User: What surface does this antibody Fv cover on its target, a lipoyl-binding domain-containing protein from unclassified Planctomycetota?

Target: MTIKDRDIGIIVDRWTVPVYPPSTGRILEWYGKDYLYVRKGEPLYQFKYYVMQIKEDVPSPVTGILRIFVRADPDTDISTVTRIAEIKMDIPI

Starting design: VH: QVQLVQSGAEVKKPGSSVKVSCKASGYTFTDHFMNWVRQAPGQGLEWMGEINPEPDLTYYNEKFKAKATITADKSTSTAYMELSSLRSEDTAVYYCARPIYSAGQGNGYWGQGTTVTVSS VL: DIQMTQSPSSLSASVGDRVTITCRASQDIRDYLNWYQQKPGKAPKLLIYYANNLESGVPSRFSGSGSGTDFTFTISSLQPEDIATYFCQQEKRYPYTFGGGTKVEIK

A model of the two together, with the target as the first chain:
Amino acid sequence: MTIKDRDIGIIVDRWTVPVYPPSTGRILEWYGKDYLYVRKGEPLYQFKYYVMQIKEDVPSPVTGILRIFVRADPDTDISTVTRIAEIKMDIPI
Amino acid sequence: QVQLVQSGAEVKKPGSSVKVSCKASGYTFTDHFMNWVRQAPGQGLEWMGEINPEPDLTYYNEKFKAKATITADKSTSTAYMELSSLRSEDTAVYYCARPIYSAGQGNGYWGQGTTVTVSS
Amino acid sequence: DIQMTQSPSSLSASVGDRVTITCRASQDIRDYLNWYQQKPGKAPKLLIYYANNLESGVPSRFSGSGSGTDFTFTISSLQPEDIATYFCQQEKRYPYTFGGGTKVEIK
Repeated sequence: MTIKDRDIGIIVDRWTVPVYPPSTGRILEWYGKDYLYVRKGEPLYQFKYYVMQIKEDVPSPVTGILRIFVRADPDTDISTVTRIAEIKMDIPI
Repeated sequence: QVQLVQSGAEVKKPGSSVKVSCKASGYTFTDHFMNWVRQAPGQGLEWMGEINPEPDLTYYNEKFKAKATITADKSTSTAYMELSSLRSEDTAVYYCARPIYSAGQGNGYWGQGTTVTVSS
Repeated sequence: DIQMTQSPSSLSASVGDRVTITCRASQDIRDYLNWYQQKPGKAPKLLIYYANNLESGVPSRFSGSGSGTDFTFTISSLQPEDIATYFCQQEKRYPYTFGGGTKVEIK
């Protein structure tokens, strides 16, 4: 199931899961698309760690609708306190 | 609906500054980035930068980083771009634009443009 | 910066013709490519996002295709109201660069 744009009628209030980067580093690329569905465990973004300089695909922690707050920027480091996205779940636990 | 209303045309002398405003309505201002795009007379489009009003993060095209300062006022739902040390080559139409999604691909909503003319 | 090479820079065609405009990115941008139409004195109008998704209210004669570095924009049957300049834009990496534009005119 995908959501094509924000004009699709009624939005039901849902659980919101904040997304923080795994470490100090930078987002090289988003695999998830803004306002589209992402599934738990699927690659969400590619992250380059500041200290180790390794690249890893970071998976989505939950299933829901993605909202991106921080764009990919291979030249700018961010920290673990930066909320980079949120995912709005449509199924409570 | 979504509207972006920009401040009026400006005629400025070299060395001065100008602050262009972009008043947003019809949506939650903090849910979407705001982009700035310029177009010199008879020329193509240039992406200048963007701001996420919350958590107030600003990104610049390096070409314009020393020229432009992009800000937002959440209380009035207004984005601003200030151009400093104006020169004749800064003469252009300046647009604000909002993505169809939060940060997503493509600016679906545009201001009417603000013409800034720099001449002595 | 990712350079966007758009071609042709201008073209002239008859009503009903198929018009094709291309954009080439200097590096892989996957499907992070938008197409805009701009009529004289007006702000740009988004036609296509994510390379091939038609924006709401855009006529079906407009389409986009491609991924990676090579992208194509097509008007299947040119209409008089399609006289405009068309721009591609990548949104993979800052700065989000535009192509140089293609001016489309009627013969």

Model: It mainly covers two stretches of strand and loop, around target E29 to Y35 and R67 to D73. Target R71 lies against heavy F33 and pairs with heavy E50 and light E91, while the CDR-H3 backbone hydrogen-bonds to target D34. Light D31 and K92 form salt bridges with target K33 and E29, respectively. Numbering is sequential along each chain.

All rankings are computed from predicted structures, so nothing here is measured. Each variant is compared with its parent, the best design so far.

User: What happens with heavy G104P in CDR-H3 and light Y49S in the framework?

Model: Predicted affinity falls sharply, and the variant cannot be placed reliably. Heavy G104 bonds to target D34 through its backbone, which proline may disturb by removing the amide hydrogen. Light Y49 has no consistent contact, though its substitution could also matter.

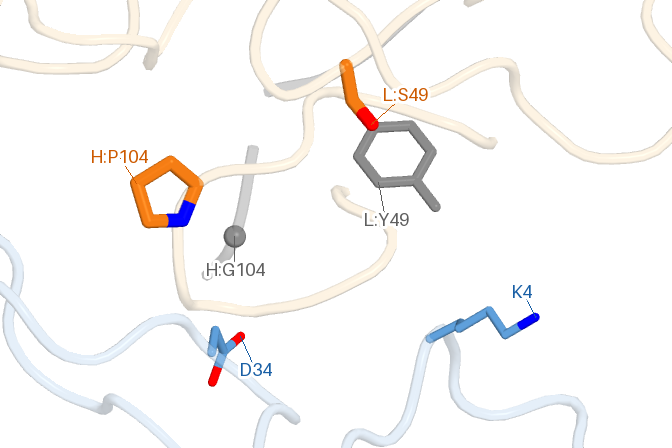
Heavy G104P and light Y49S on the parent's pose near target K4 and D34, with old side chains gray, new ones orange and target residues blue. Only one of the repeated predictions is pictured each time, with dashes for its possible hydrogen bonds; the text goes by what most predictions agree on, which may be fewer bonds.

User: And heavy P55L/L57I in CDR-H2 with light Y32M in CDR-L1?

Model: This variant ranks higher and becomes the parent. Heavy L55 rests against target F69, which proline only grazes, while heavy I57 eases away from target V70. Light M32 gives up tyrosine's hydrogen bond to the target W30 backbone and its packing against K33. Better hydrophobic cover of F69 may outweigh these losses, but no substitution is isolated.

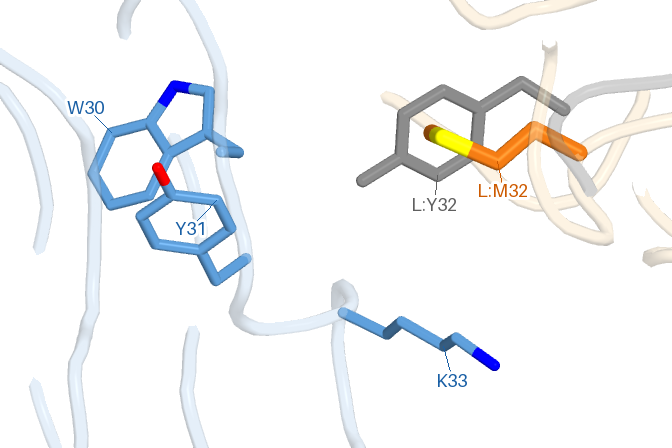
Light Y32M beside target W30, Y31 and K33.

User: How does heavy S102D/A103G in CDR-H3 fare?

Model: It ranks far lower, with no dependable pose. In the parent, heavy S102 hydrogen-bonds to target D34 and I68, and heavy A103 nestles against I68 and R71. Aspartate may be repelled by D34 in this arrangement, while glycine removes the packing methyl group and could loosen the loop.

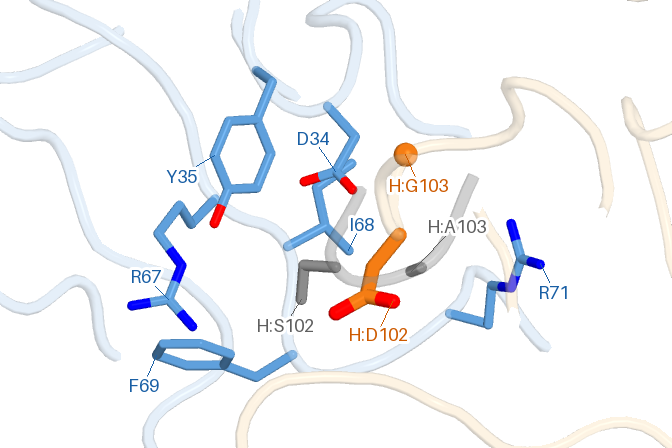
Heavy S102D/A103G on the parent's pose, near target D34, I68 and R71.

User: What about heavy Y101L with light Y50H in CDR-L2?

Model: There is a large fall in predicted affinity. Heavy Y101 lies against target Y35, and light Y50 against target K33. The smaller replacements may cover those side chains poorly, although the modelled complex is too uncertain to show it.

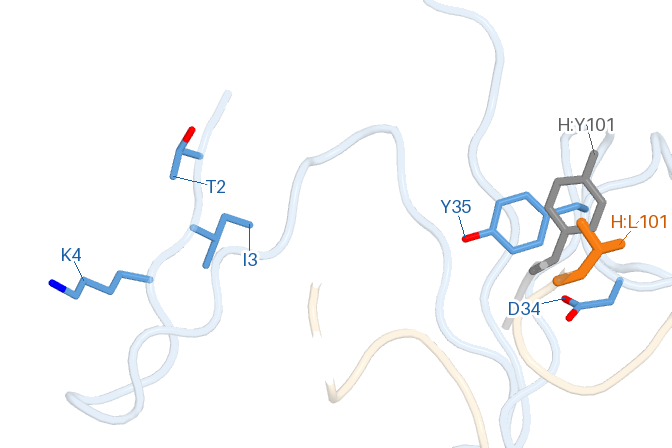
Heavy Y101L near target K4, D34 and Y35.

User: And heavy S102D/G104Y?

Model: The pair ranks far below the parent and finds no convincing placement. Both original residues bond to target D34 through their backbones. An acid beside D34 and a bulky ring in place of glycine could each upset that close approach.

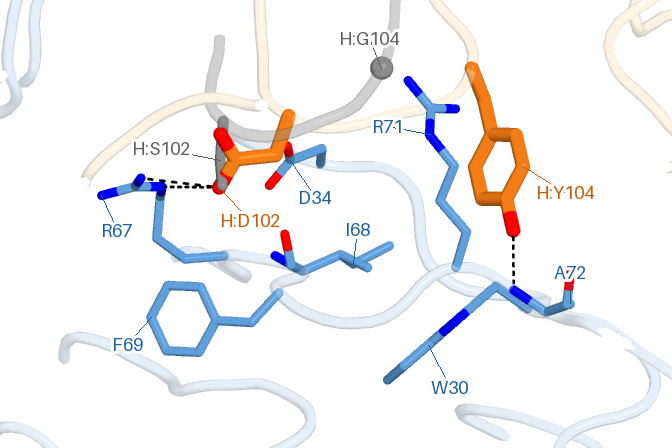
Heavy S102D/G104Y among target W30, D34, I68 and R71.

User: What does heavy G104E with light Y49F do?

Model: Predicted affinity is essentially unchanged, so the parent stays. Heavy E104 keeps the backbone bond to target D34, adding packing and a bond to that residue's backbone. Meanwhile, light F49 lacks the parent's contact with target K4, and heavy A103 stops packing against target R71. Gains and losses may cancel, and glycine is evidently not essential here.

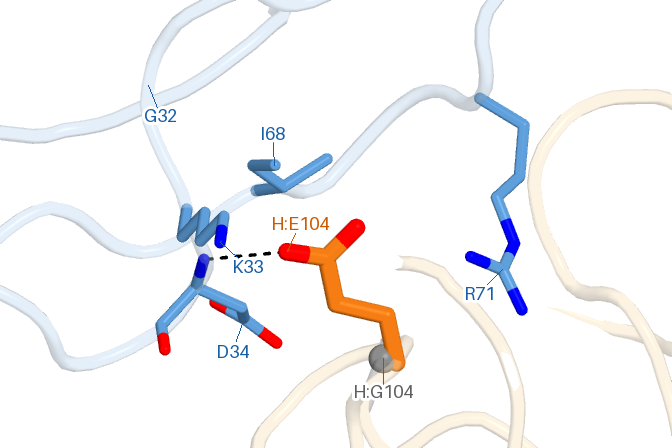
Heavy G104E beside target K33, D34 and R71.

User: How about heavy Y101D with light Y50S?

Model: Predicted affinity falls steeply, leaving the new contacts unresolved. Short polar residues replace the rings that meet target Y35 and K33. This again suggests that at least one ring matters, without revealing which.

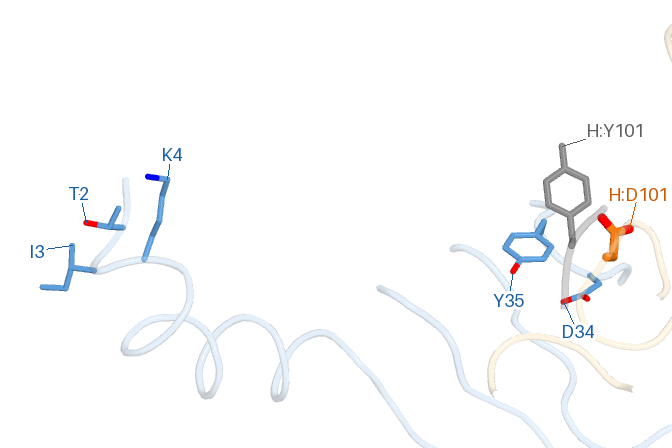
Heavy Y101D near target K4, D34 and Y35.

User: What comes of heavy A103P with light Y94H in CDR-L3?

Model: Predicted affinity rises, and both substitutions carry forward. The pose shifts: heavy P103 sits against target Y35, whereas alanine contacts D34, I68 and R71. Light H94 still meets target R71 but leaves D73. Heavy H32 gains packing and a hydrogen bond with target Y35, and light R30 bonds to the target Y31 backbone.

In exchange, heavy S102 loses its hydrogen bonds and heavy D31 its salt bridge to target R67. Proline's rigid ring may favor a loop shape facing Y35, though the histidine could contribute too.

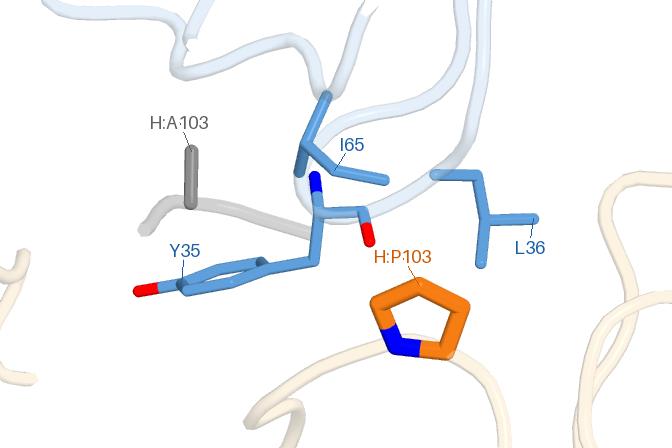
Heavy A103P near target Y35, L36 and I65, with the old binder laid onto the new pose.

User: And heavy S102V with light H94Y?

Model: This ranks much lower, without a trustworthy pose. Heavy S102 only brushes target Y35, and tyrosine at light 94 meets target R71 in earlier designs, so contacts explain little. Branched valine might strain the loop, or tyrosine might fit the shifted pose poorly.

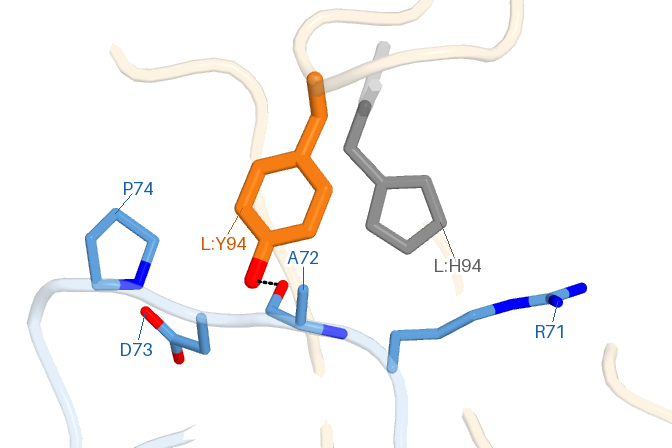
Light H94Y beside target R71, D73 and P74.

User: What about heavy F33Y/P103L, in CDR-H1 and CDR-H3?

Model: Predicted affinity falls a long way, despite new contacts. Heavy Y33 keeps the ring's packing and adds a bond to the target F69 backbone. Heavy L103 returns to target D34, I68 and R71 as the pose moves. However, heavy H32 leaves target Y35, and light Y50 loses a bond to the target D34 backbone. The arrangement around Y35 may be worth more than the gains.

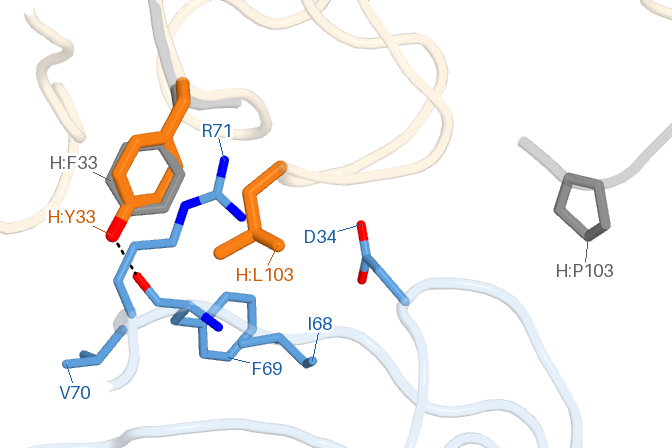
Heavy F33Y/P103L near target D34, F69 and R71, with the old binder laid onto the new pose.

User: How does heavy I57L with light D31G/Y49F compare?

Model: It ranks far lower, and its position on the target is uncertain. Glycine removes the salt bridge from light D31 to target K33, a plausible cause. Heavy I57 and light Y49 only skim target V70 and L36, respectively, but their substitutions cannot be ruled out.

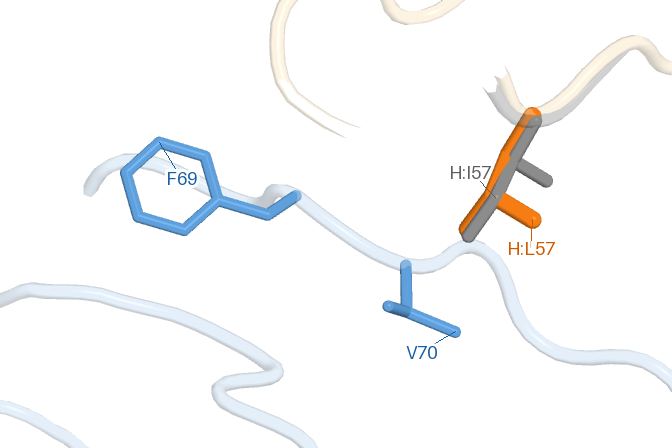
Heavy I57L on the parent's pose, beside target F69 and V70.

User: And heavy L55Y with light D31E?

Model: Predicted affinity falls heavily, and no clear pose emerges. Tyrosine may be too bulky where heavy L55 meets target F69. Glutamate retains the charge of light D31, but its extra length could misalign the salt bridge to target K33.

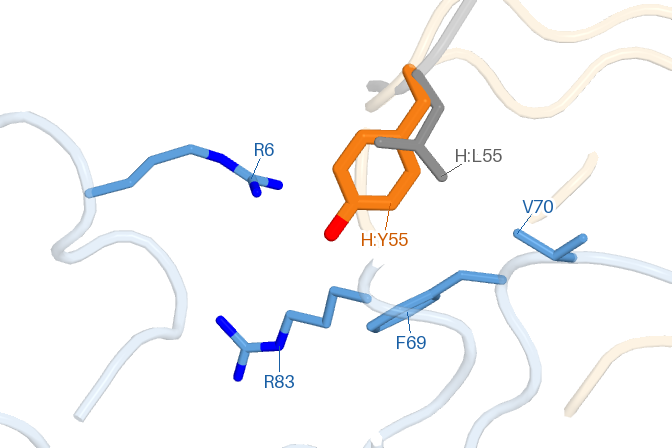
Heavy L55Y on the parent's pose, near target F69, V70 and R83.

User: What happens with heavy Y59W in CDR-H2 and light H94D?

Model: The variant ranks much lower, with no reliable picture of its contacts. Both parent residues flank target R71, and heavy Y59 also bonds to its backbone. Tryptophan is larger and lacks the hydroxyl, while aspartate offers a complementary charge but sacrifices a ring. Either could spoil the fit around the arginine.

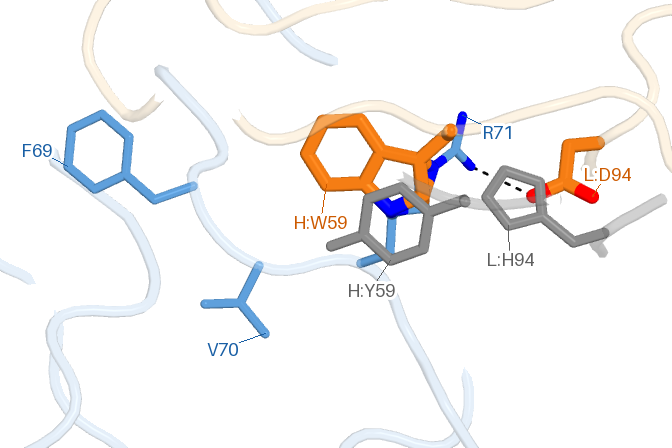
Heavy Y59W and light H94D around target F69, V70 and R71.

User: How about heavy S102D with light L54T in CDR-L2?

Model: It ranks higher and takes over as parent. Heavy S102 only brushes target Y35, and neither aspartate nor either residue at light 54 touches the target consistently, so contacts don't explain the gain. Aspartate may be tolerated now because heavy 102 no longer bonds to target D34, although its earlier appearances also involve different partner substitutions.

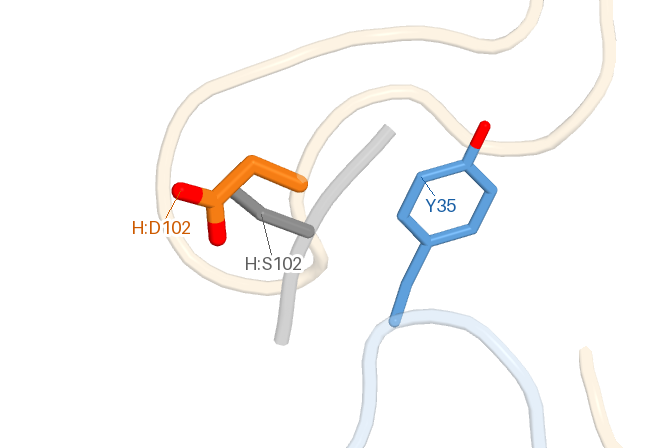
Heavy S102D near target Y35.

User: And heavy F33A/Y101F?

Model: A steep fall in predicted affinity follows, with the pose left in doubt. Alanine removes the heavy F33 ring that spans target F69 and R71. That seems likelier to matter than trimming a hydroxyl from heavy Y101, now only marginally touching target Y35.

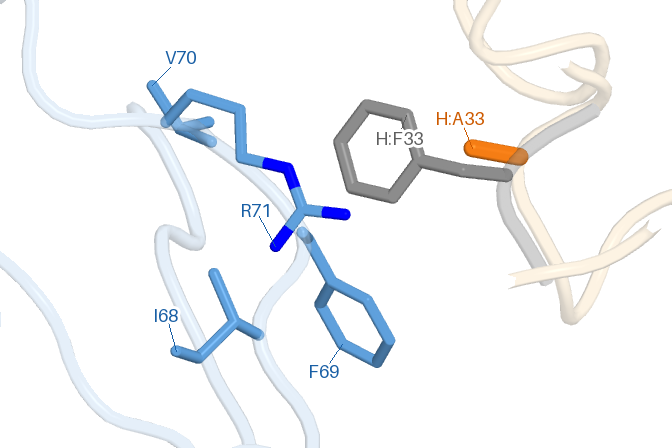
Heavy F33A on the parent's pose, beside target F69, V70 and R71.

User: What does heavy I100Q/P103A in CDR-H3 do?

Model: It ranks far below the parent. Both positions make only glancing contacts around target Y35, before and after. The losses lie elsewhere: heavy P99 leaves target Y35, light R30 loses its bond to target Y31, and light M32 loses the packing it has by now against target K33. A more flexible, more polar CDR-H3 may seat both chains less well.

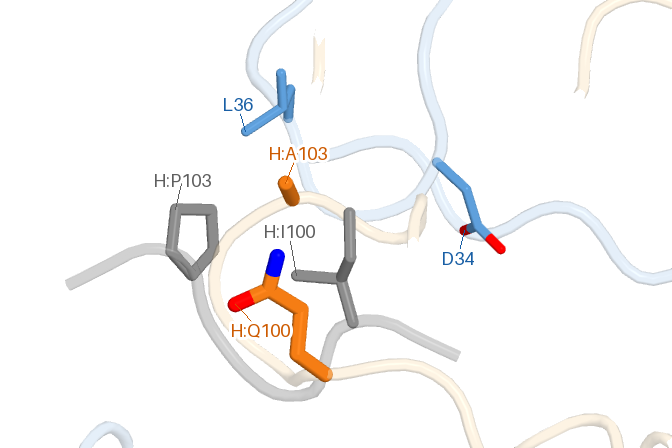
Heavy I100Q/P103A near target D34 and L36, with the old binder laid onto the new pose.

User: Which design ranks highest overall?

Model: The one carrying heavy P55L/L57I/S102D/A103P and light Y32M/L54T/Y94H. It ranks far above the start, and its interface is predicted with confidence.

Final design: VH: QVQLVQSGAEVKKPGSSVKVSCKASGYTFTDHFMNWVRQAPGQGLEWMGEINPELDITYYNEKFKAKATITADKSTSTAYMELSSLRSEDTAVYYCARPIYDPGQGNGYWGQGTTVTVSS VL: DIQMTQSPSSLSASVGDRVTITCRASQDIRDMLNWYQQKPGKAPKLLIYYANNTESGVPSRFSGSGSGTDFTFTISSLQPEDIATYFCQQEKRHPYTFGGGTKVEIK

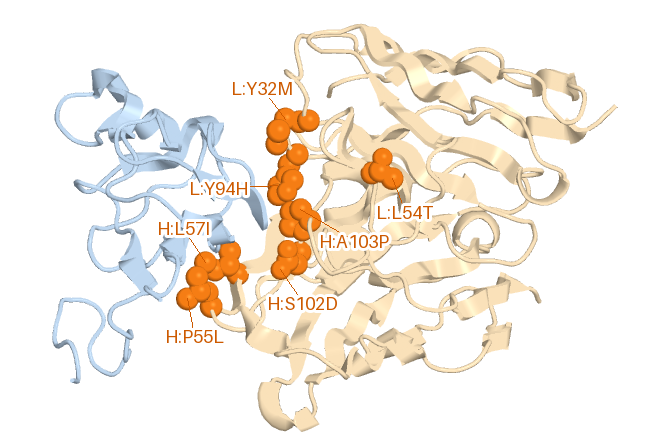
The whole final complex, target pale blue and binder pale orange, with side chains that differ from the start as orange spheres.

User: What does this target want from a binder?

Model: The predictions favor surrounding target R71 with rings, from heavy F33 and Y59 and light H94 and Y96, plus an acid at heavy E50. Target F69 suits hydrophobic cover from heavy F33 and L55, with the polar heavy N52 bonding to its backbone.

On the other stretch, they favor heavy H32 and P99 against target Y35, perhaps supported by a rigid proline at heavy 103. Target K33 suits the short acid light D31, with packing from light M32 and Y50. Basic light K92 pairs with target E29, and light R30 bonds to the nearby backbone.

They argue against stripping away the ring at heavy 33, changing the aspartate at light 31, enlarging heavy 55 or 59, or replacing heavy P103. Each caution comes from combined substitutions, so the blame on any single position remains an inference.